# Redesigning an antibody against a Bacteroidota ATPase

A methionine, set near the start of a helix with a cysteine close by on either side, is the landmark of this site on a Bacteroidota ATPase. Around it lie several lysines and a second patch built from a short helix and its flanking loops. The binder is an antibody Fv. All structures and binding outcomes here are computational predictions, not measurements.

The target, possibly a single domain of the protein: MKFNFKKVTTLAIALFAISSIKAQSAEITDSVLVNGNCGMCKSAIEKSAKEAGASYASWDKKTKVLNLKFDPATTSQEQIEKKVAARGYDTQNFKATDEAYEKLSACCHYDRKSTIFEKQ

The starting Fv: VH: QVQLVQSGAEVKKPGASVKVSCKASGYTFTESPMHWVRQAPGQRLEWMGDISLSSSGVGYNQKFKGRVTITRDTSASTAYMELSSLRSEDTAVYYCARFDDDLFDSWGQGTLVTVSS VL: DIVMTQSPLSLPVTPGEPASISCRSRQSLLLSDGESFLAWYLQKPGQSPQLLIYKAFERASGVPDRFSGSGSGTDFTLKISRVEAEDVGVYYCFQSYEMPLTFGGGTKLEIK

The two are predicted to dock like this:
Amino acid sequence: MKFNFKKVTTLAIALFAISSIKAQSAEITDSVLVNGNCGMCKSAIEKSAKEAGASYASWDKKTKVLNLKFDPATTSQEQIEKKVAARGYDTQNFKATDEAYEKLSACCHYDRKSTIFEKQ
Amino acid sequence: QVQLVQSGAEVKKPGASVKVSCKASGYTFTESPMHWVRQAPGQRLEWMGDISLSSSGVGYNQKFKGRVTITRDTSASTAYMELSSLRSEDTAVYYCARFDDDLFDSWGQGTLVTVSS
Amino acid sequence: DIVMTQSPLSLPVTPGEPASISCRSRQSLLLSDGESFLAWYLQKPGQSPQLLIYKAFERASGVPDRFSGSGSGTDFTLKISRVEAEDVGVYYCFQSYEMPLTFGGGTKLEIK
């Protein structure tokens, strides 16, 4: 009886410690370049990133940086970028189709020949 | 100093087309998109579409699908909106407006289009 | 489409007294930086619309400080602390959060 209680108690502590470590590393902070011009681009890019599973998404129209937080167990930078690109916005690693880009409002038609993605 | 001057009032019959011009001055025409907004009597302002004056992109409100054409002549600093297959419900004041920093910051004087049989 | 609903539709006001106009959007207009993409326009009789307030609370250049905006997300208010005769017209809220761009139904401010 006492020996079995010690084993169960030790296992419970180990499971609790493992769960705590896992929860603490659940989100990562990341950034990626996304092309765009205006506040409507900002709203669309951030909404698409959140729909793809980001818990936090903030795009800056001057720097073109999309700042992200997400749980790598549920999504990835790749999945987020693909969702943003599907909406019509070229990202660092994934280009929008011509069709998706052309469907953007006129104010969101950024110059696709821009070299903002120099680190690719 | 920014001015948007529109063409004069028009009277049209149902089924006709109308083309409204908007001449810009006091700024670099290609810097900001041009939008078209209408207002029927006693009704709210209604966005019709826009044109990027630096790229060739145009956007339309789906409500007007197939009836609105927005164009530009950069050498004349002039934007155009054409509405076809006119109905009496298209009687409205039509505005051009400059869209800058996510706002309509300058408006034309408006063009009254009356559609009556 | 983001439906914008204003109240009241008509607002008779005694000069010198305050006025308050409400606007509600069917969807949040809030961005990650805490700004709401909501503006207020005044259309005076016989004139084109003119910008009063942007980002829910920022006054446009030349707009008197008796005009103020408040609210965030879906609920917004325009206030005039002391109405003057020149304030007569129709007030529209406007969202630039997404296409199609949409306006509220308008509030007609009148002097009684």
């Amino acid at each position: 009886m006492k020996f079995n209680f010690k084993k169960v108690t030790t296992l419970a502590i180990a499971l609790f410690a493992i769960s705590s470590i896992k929860a603490q590393s659940a989100e990562i902070t990341d950034s990626v370049l996304v092309n765009g011009n205006c506040g409507m681009c900002k709203s669309a890019i951030e909404k698409s990133a959140k729909e793809a599973g980001a818990s936090y998404a903030s795009w800056d129209k001057k720097t073109k940086v999309l700042n992200l937080k997400f749980d790598p167990a549920t999504t990835s930078q790749e999945q987020i970028e693909k969702k943003v690109a599907a909406r019509g916005y070229d990202t660092q690693n994934f280009k929008a189709t011509d069709e998706a880009y052309e469907k953007l409002s006129a104010c969101c038609h950024y110059d696709r020949k821009s070299t903002i993605f120099e680190k690719q | 100093q920014v001015q948007l001057v529109q063409s004069g009032a028009e009277v049209k019959k149902p089924g006709a087309s109308v083309k409204v011009s908007c001449k810009a001055s006091g700024y670099t025409f290609t810097e900001s998109p041009m939008h078209w907004v209408r207002q029927a009597p006693g009704q709210r302002l209604e966005w019709m579409g826009d044109i990027s004056l630096s790229s060739s992109g145009v956007g339309y409100n789906q409500k007007f699908k197939g009836r609105v054409t927005i164009t530009r002549d950069t050498s004349a600093s002039t934007a155009y909106m054409e509405l076809s297959s006119l109905r009496s419900e298209d009687t409205a004041v039509y505005y051009c407006a400059r869209f800058d920093d996510d706002l309509f910051d300058s408006w034309g004087q408006g063009t009254l289009v009356t559609v009556s049989s | 489409d983001i439906v914008m609903t204003q109240s009241p539709l008509s607002l008779p006001v005694t000069p010198g007294e305050p006025a308050s106009i409400s606007c509600r959007s069917r969807q949040s207009l809030l961005l990650s930086d805490g700004e709401s993409f909501l503006a207020w326009y005044l259309q005076k009789p016989g004139q084109s619309p003119q910008l009063l307030i942007y980002k829910a609370f920022e006054r446009a250049s030349g707009v008197p400080d008796r005009f103020s905006g408040s609210g965030s997300g879906t609920d917004f208010t325009l206030k005039i602390s002391r109405v003057e005769a020149e304030d007569v017209g129709v007030y529209y809220c406007f969202q630039s959060y997404e296409m199609p761009l949409t306006f509220g139904g308008g509030t007609k401010l009148e002097i009684k």

Antibody residues are marked HC (heavy chain) or LC (light chain) and numbered sequentially along each chain; unmarked residues are the target's. At the start, HC Phe99, LC Met99 and LC Leu101 gather around Met40. CDR-L1 lies along the helix bearing Lys42, Ser43 and Glu46, while CDR-H1 and CDR-H2 meet Ala106 and Cys107. Each variant is built on the incumbent, the best design so far, and compared with it.

1. With HC D50Y, LC D33R and LC S96T, the modelled interface deteriorates sharply, and no reliable binding pose emerges. In the incumbent, HC Asp50 hydrogen-bonds to the backbone of Ala106, while LC Asp33 grazes Lys42 and LC Ser96 grazes Met40. A tyrosine may crowd Ala106 and an arginine may repel Lys42, but the three effects cannot be separated.

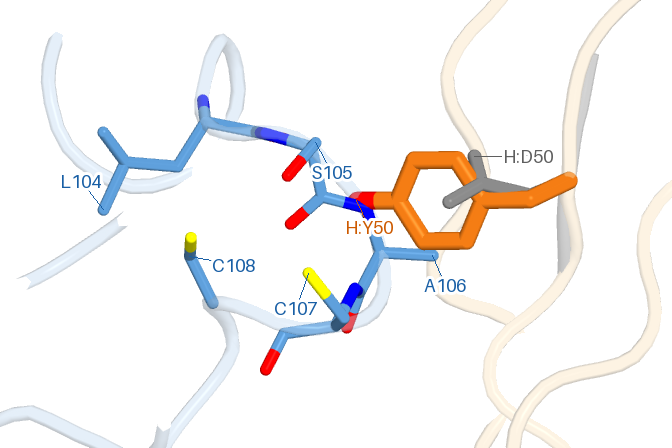
HC D50Y, overlaid on the earlier pose near Ser105, Ala106 and Cys107, with the old side chain in gray, the new one in orange and target residues in blue. Here and below, any dashes link polar atoms that lie close in one sampled model; the text follows the consensus of the predictions, so the two can differ.

2. LC S32P and LC Y97L leave the modelled interface about level, so the incumbent stays. Proline gives up the serine's hydrogen bonds to Lys42, Glu46 and Ser58, leucine loses the backbone hydrogen bond to Ser43, and the LC Glu98 salt bridge to Lys47 disappears. LC Asp33 may compensate by pairing with Lys42 and bonding to Ser58, though it also nears the like-charged Glu46.

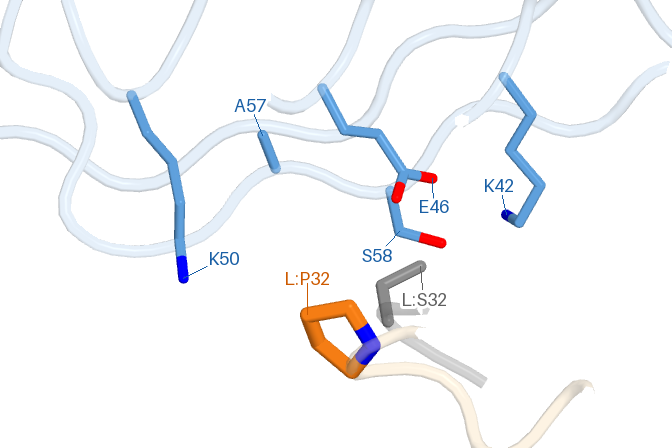
LC S32P beside Lys42, Glu46, Lys50 and Ser58.

3. The single replacement LC S96G improves the modelled interface, and this variant becomes the incumbent. This CDR-L3 position only brushes Met40 before and after, and HC Phe99 actually loses its packing on that methionine. The contacts do not explain the gain; glycine may give the loop useful room or flexibility.

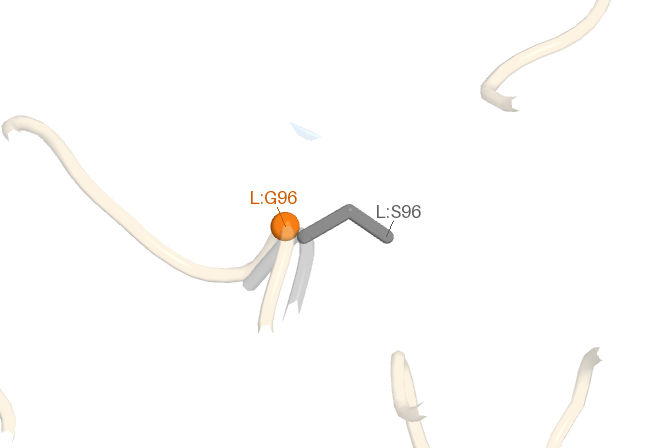
LC S96G, with no target residue close enough to be drawn.

4. HC D50I, LC S32H and LC M99T together make the modelled interface deteriorate severely, leaving no trustworthy pose. Isoleucine has no side-chain group to reproduce HC Asp50's hydrogen bond to Ala106. Histidine is bulky for the polar niche LC Ser32 occupies among Lys42, Glu46 and Ser58, and threonine is shorter than the methionine that reaches Ser105. Any of these could contribute.

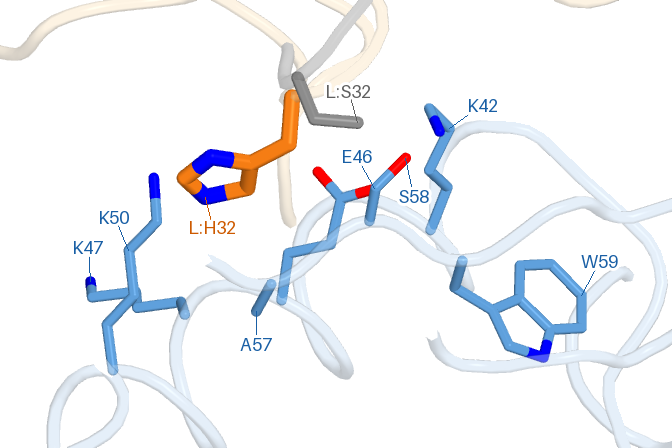
LC S32H, overlaid on the earlier pose near Lys42, Glu46 and Ser58.

5. Under HC D50E, HC G57F and LC Y97N, the modelled interface improves, and all three are carried forward. In CDR-H2, glutamate keeps the aspartate's contacts with Ser105 and Ala106, and the new phenylalanine covers Leu104, Ser105, Ala106 and His109, a surface glycine hardly reached. HC Pro33 adds packing on Ala106, and HC Phe99 on Met40 and Cys107. These gains seem to outweigh the loss of LC Tyr97's hold on Ser43, LC Leu101's packing on Met40 and a salt bridge from HC Asp102 to Lys61.

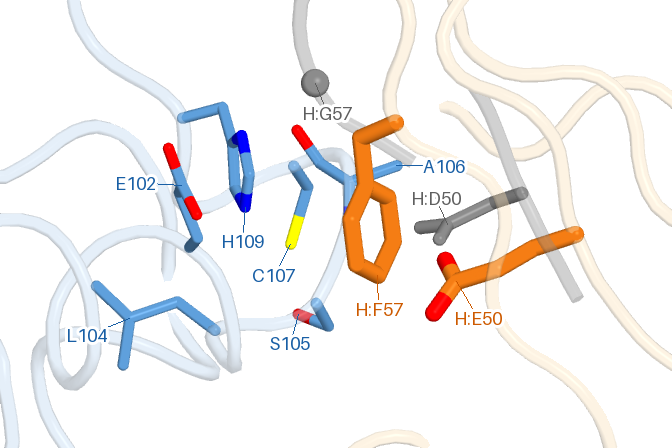
HC G57F and HC D50E beside Leu104, Ser105, Ala106 and His109.

6. Next come HC E50F, HC S52N and LC M99F, and the modelled interface deteriorates so far that the pose is uncertain. One ring replaces the glutamate bonded to Ala106, and another replaces the flexible methionine lying against Met40 and Ser105. HC Ser52 had only marginal contact with Ala106. Crowding around Ser105 and Ala106 is a plausible cause, but an unconfirmed one.

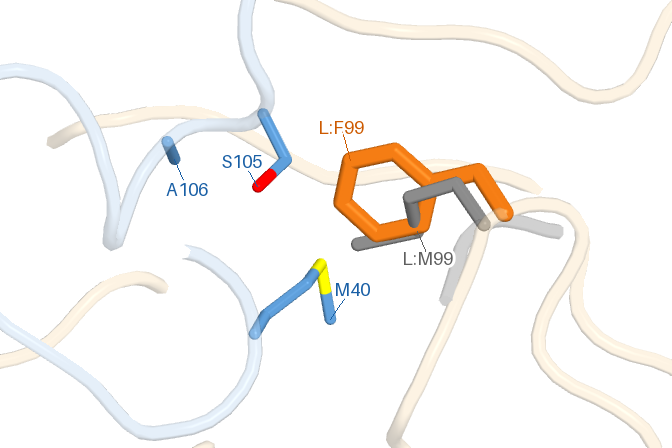
LC M99F, overlaid on the earlier pose near Met40, Ser105 and Ala106.

7. HC P33V, HC S55T and HC F57Q bring a large deterioration in the modelled interface. Valine still packs on Ala106 and Cys107, though HC Phe99 leaves Cys107, and threonine drops the serine's faint contact with His109. Glutamine hydrogen-bonds to His109 but abandons Leu104, Ser105 and Ala106. Trading a ring's broad coverage for a polar contact looks like the main cost.

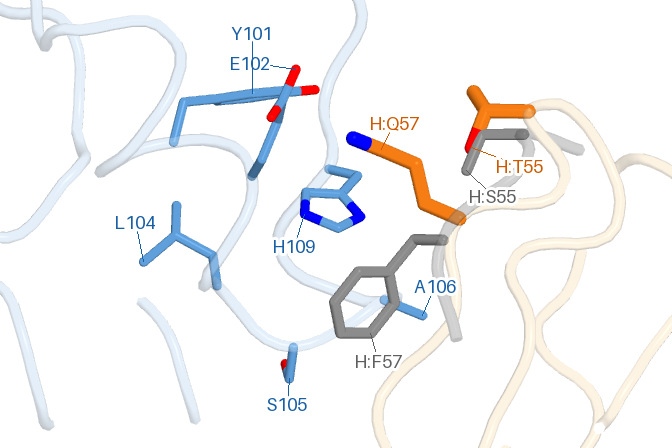
HC F57Q and HC S55T near Leu104, Ser105, Ala106 and His109.

8. When HC F57P, HC D102P and LC F37S are combined, the modelled interface deteriorates heavily, and the antibody cannot be placed with confidence. The variant removes the ring beside His109, the ring that packs on Gly39, and the CDR-H3 aspartate that hydrogen-bonds to the backbone of Gly39 and Met40. Two new prolines could also distort their loops, so no single cause stands out.

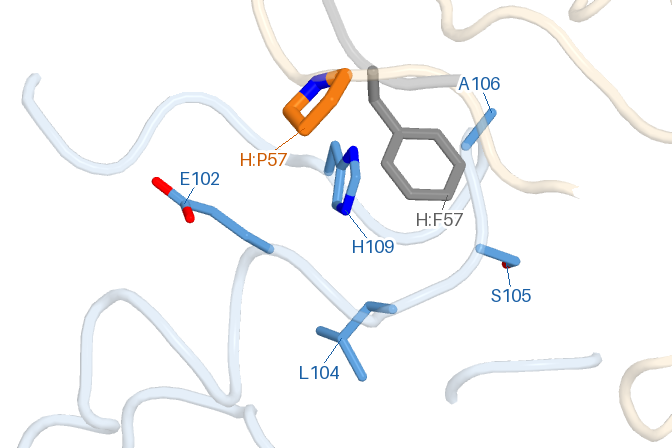
HC F57P near Leu104, Ser105, Ala106 and His109.

9. HC P33V on its own leaves the modelled interface essentially unchanged and is not kept. Valine packs on Ala106 and Cys107 as proline does, while HC Phe57 loses Ser105 and HC Phe99 loses Cys107. This suggests that the deterioration in variant 7 comes from its CDR-H2 replacements.

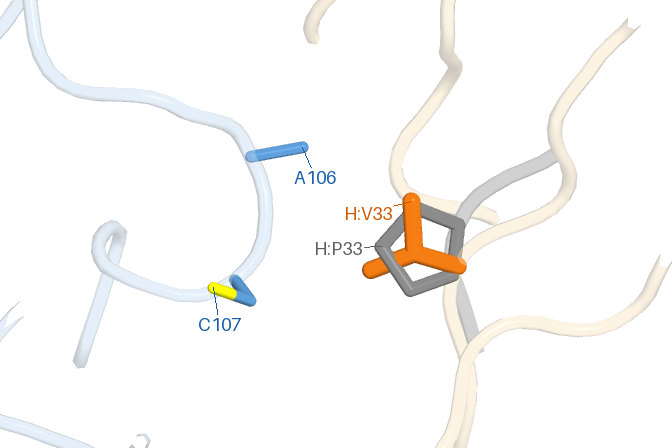
HC P33V beside Ala106 and Cys107.

10. With LC M99W, the modelled interface deteriorates. Methionine spans Met40 and Ser105, whereas tryptophan keeps only Ser105. The heavy chain suffers too: HC Pro33 and HC Phe99 come off Cys107, and HC Glu50 comes off Ser105. The rigid indole seems to fit poorly where a flexible chain bridges the two patches.

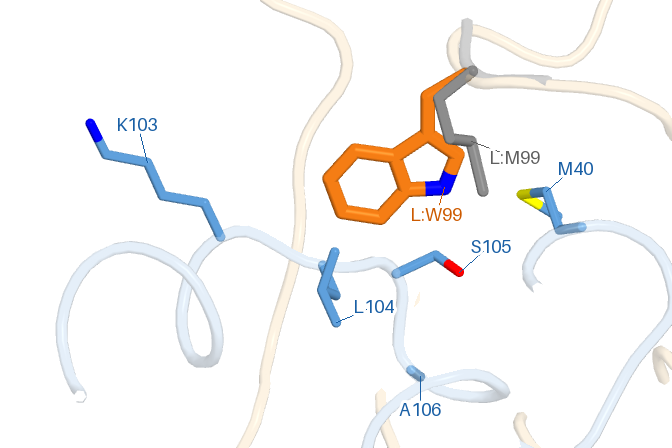
LC M99W near Met40, Ser105 and Ala106.

11. Pairing HC S52T with HC F99Y also makes the modelled interface deteriorate. Threonine, like serine, stays on the fringe, while tyrosine keeps Cys107 but loses Met40. HC Asp102 regains its salt bridge to Lys61 but gives up packing on Gly39 and its hydrogen bond to Met40, and HC Phe57 slips off Ser105. The added hydroxyl may be unwelcome beside the nonpolar methionine, although it is not tested alone.

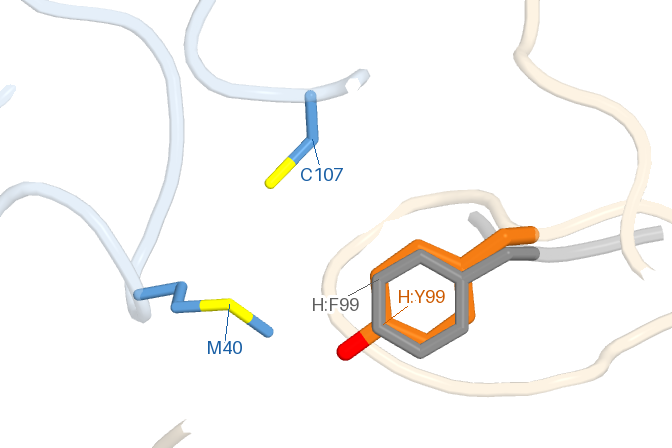
HC F99Y near Met40 and Cys107.

12. LC L31V with LC N97F improves the modelled interface, giving a new incumbent. Valine preserves leucine's packing on Lys42 and Ser43. Phenylalanine restores the packing and backbone hydrogen bond to Ser43 that the original tyrosine had, though HC Phe99 loses Cys107. The ring may help by holding the CDR-L3 backbone against the helix, but the two replacements share the credit.

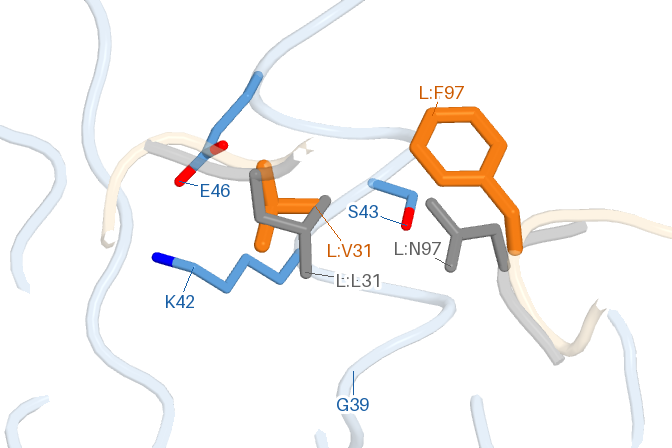
LC L31V and LC N97F beside Gly39, Lys42, Ser43 and Glu46.

13. HC P33V returns on this new background, where the modelled interface improves and the replacement is kept. Its own contacts remain Ala106 and Cys107. Elsewhere, HC Asp101 forms hydrogen bonds to the backbone of Gly39 and Met40, HC Asp102 releases Gly39, LC Asp33 gains a salt bridge to Lys42, and HC Phe57 loses Ser105. The benefit appears indirect and, given variant 9, dependent on the latest light-chain replacements.

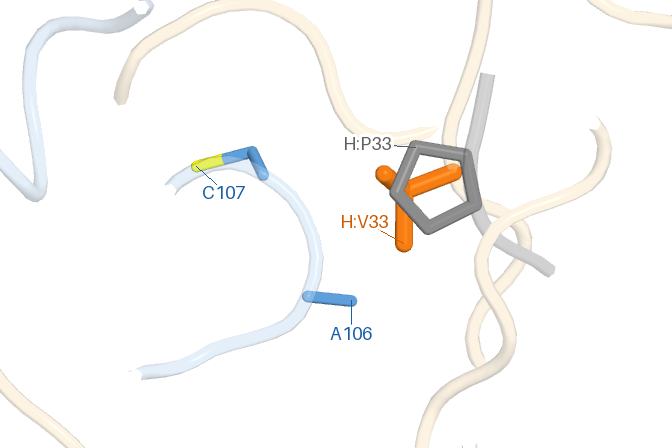
HC P33V next to Ala106 and Cys107.

14. With LC D33W, LC G96Y and LC F97I, the modelled interface deteriorates drastically and offers no dependable pose. Tryptophan cannot keep the salt bridge to Lys42, tyrosine adds bulk near Met40 where glycine had helped, and isoleucine removes the ring on Ser43. Each is a reasonable suspect.

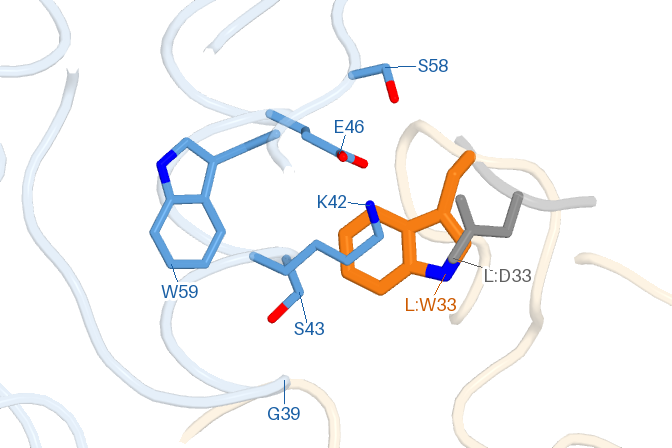
LC D33W, overlaid on the earlier pose near Lys42, Glu46 and Ser58.

15. The reversion HC E50D causes the modelled interface to deteriorate. Aspartate still packs on Ala106 but loses Ser105 and the hydrogen bond to the Ala106 backbone. Since aspartate makes that bond in earlier designs, glutamate's extra methylene probably matters because of how the surrounding loops now sit.

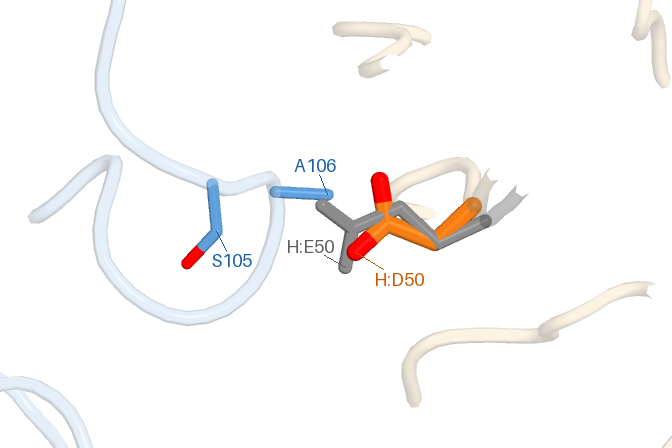
HC E50D beside Ser105 and Ala106.

16. LC V31M and LC F97S make the modelled interface deteriorate markedly. Methionine packs on Lys42 but not Ser43. Serine keeps the backbone hydrogen bond to Ser43 and adds another, yet loses the ring's packing. HC Asp102 regains Gly39 and Lys61, while HC Asp101 loses its bonds to the Gly39 and Met40 backbone and HC Val33 leaves Cys107. An extra hydrogen bond apparently cannot make up for the lost packing on Ser43.

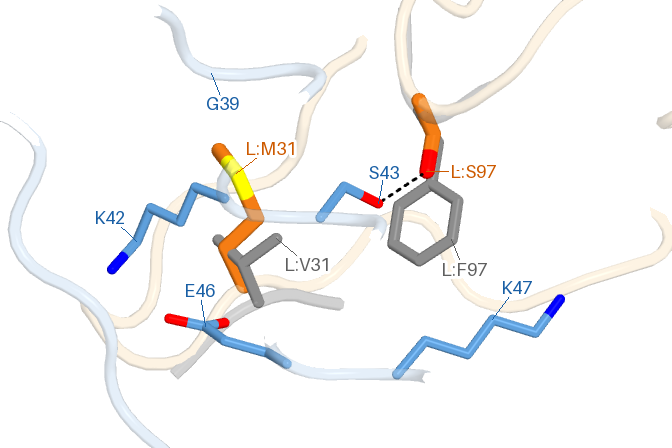
LC F97S and LC V31M near Lys42, Ser43 and Glu46.

The best design overall is variant 13, which carries HC P33V, D50E and G57F with LC L31V, S96G and Y97F. Its modelled interface is confidently predicted and greatly improved over the start.

The final Fv: VH: QVQLVQSGAEVKKPGASVKVSCKASGYTFTESVMHWVRQAPGQRLEWMGEISLSSSFVGYNQKFKGRVTITRDTSASTAYMELSSLRSEDTAVYYCARFDDDLFDSWGQGTLVTVSS VL: DIVMTQSPLSLPVTPGEPASISCRSRQSLLVSDGESFLAWYLQKPGQSPQLLIYKAFERASGVPDRFSGSGSGTDFTLKISRVEAEDVGVYYCFQGFEMPLTFGGGTKLEIK

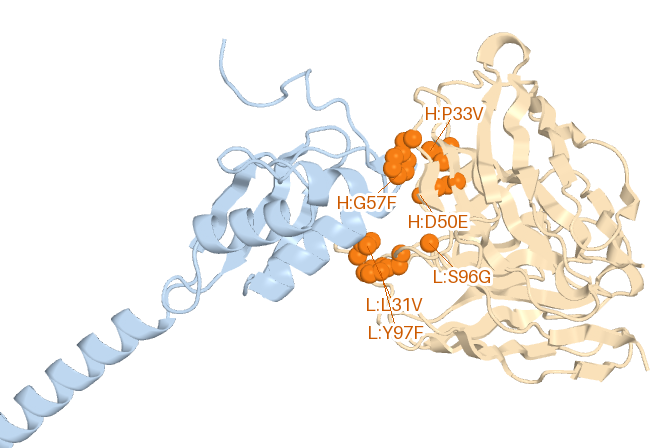
The final complex, with the target in pale blue, the binder in pale orange and side chains that differ from the start as orange spheres.

For this target, the predictions favor nonpolar cover for Met40 from HC Phe99, LC Met99 and LC Leu101, with glycine nearby at LC 96. On the second patch, they favor glutamate at HC 50 to reach the Ala106 backbone, phenylalanine at HC 57 across Ala106 and His109, and a compact nonpolar residue at HC 33, valine in the final context.

Along the Met40 helix, the preferred design packs LC Val31, LC Phe37 and LC Phe97 around Ser43. Its acids meet the lysines: LC Asp33 with Lys42, LC Glu98 with Lys47, and HC Asp101 with Lys61, the last acid also bonding to the Gly39 and Met40 backbone. LC Ser32 adds hydrogen bonds, though these appear replaceable.

The predictions argue against tryptophan at LC 99 and against shortening HC Glu50. On weaker evidence from combined replacements, they also discourage hydrophobic or aromatic residues at HC 50, bulk at LC 96, tyrosine at HC 99, and swapping the final design's phenylalanines at HC 57 and LC 97 for polar side chains.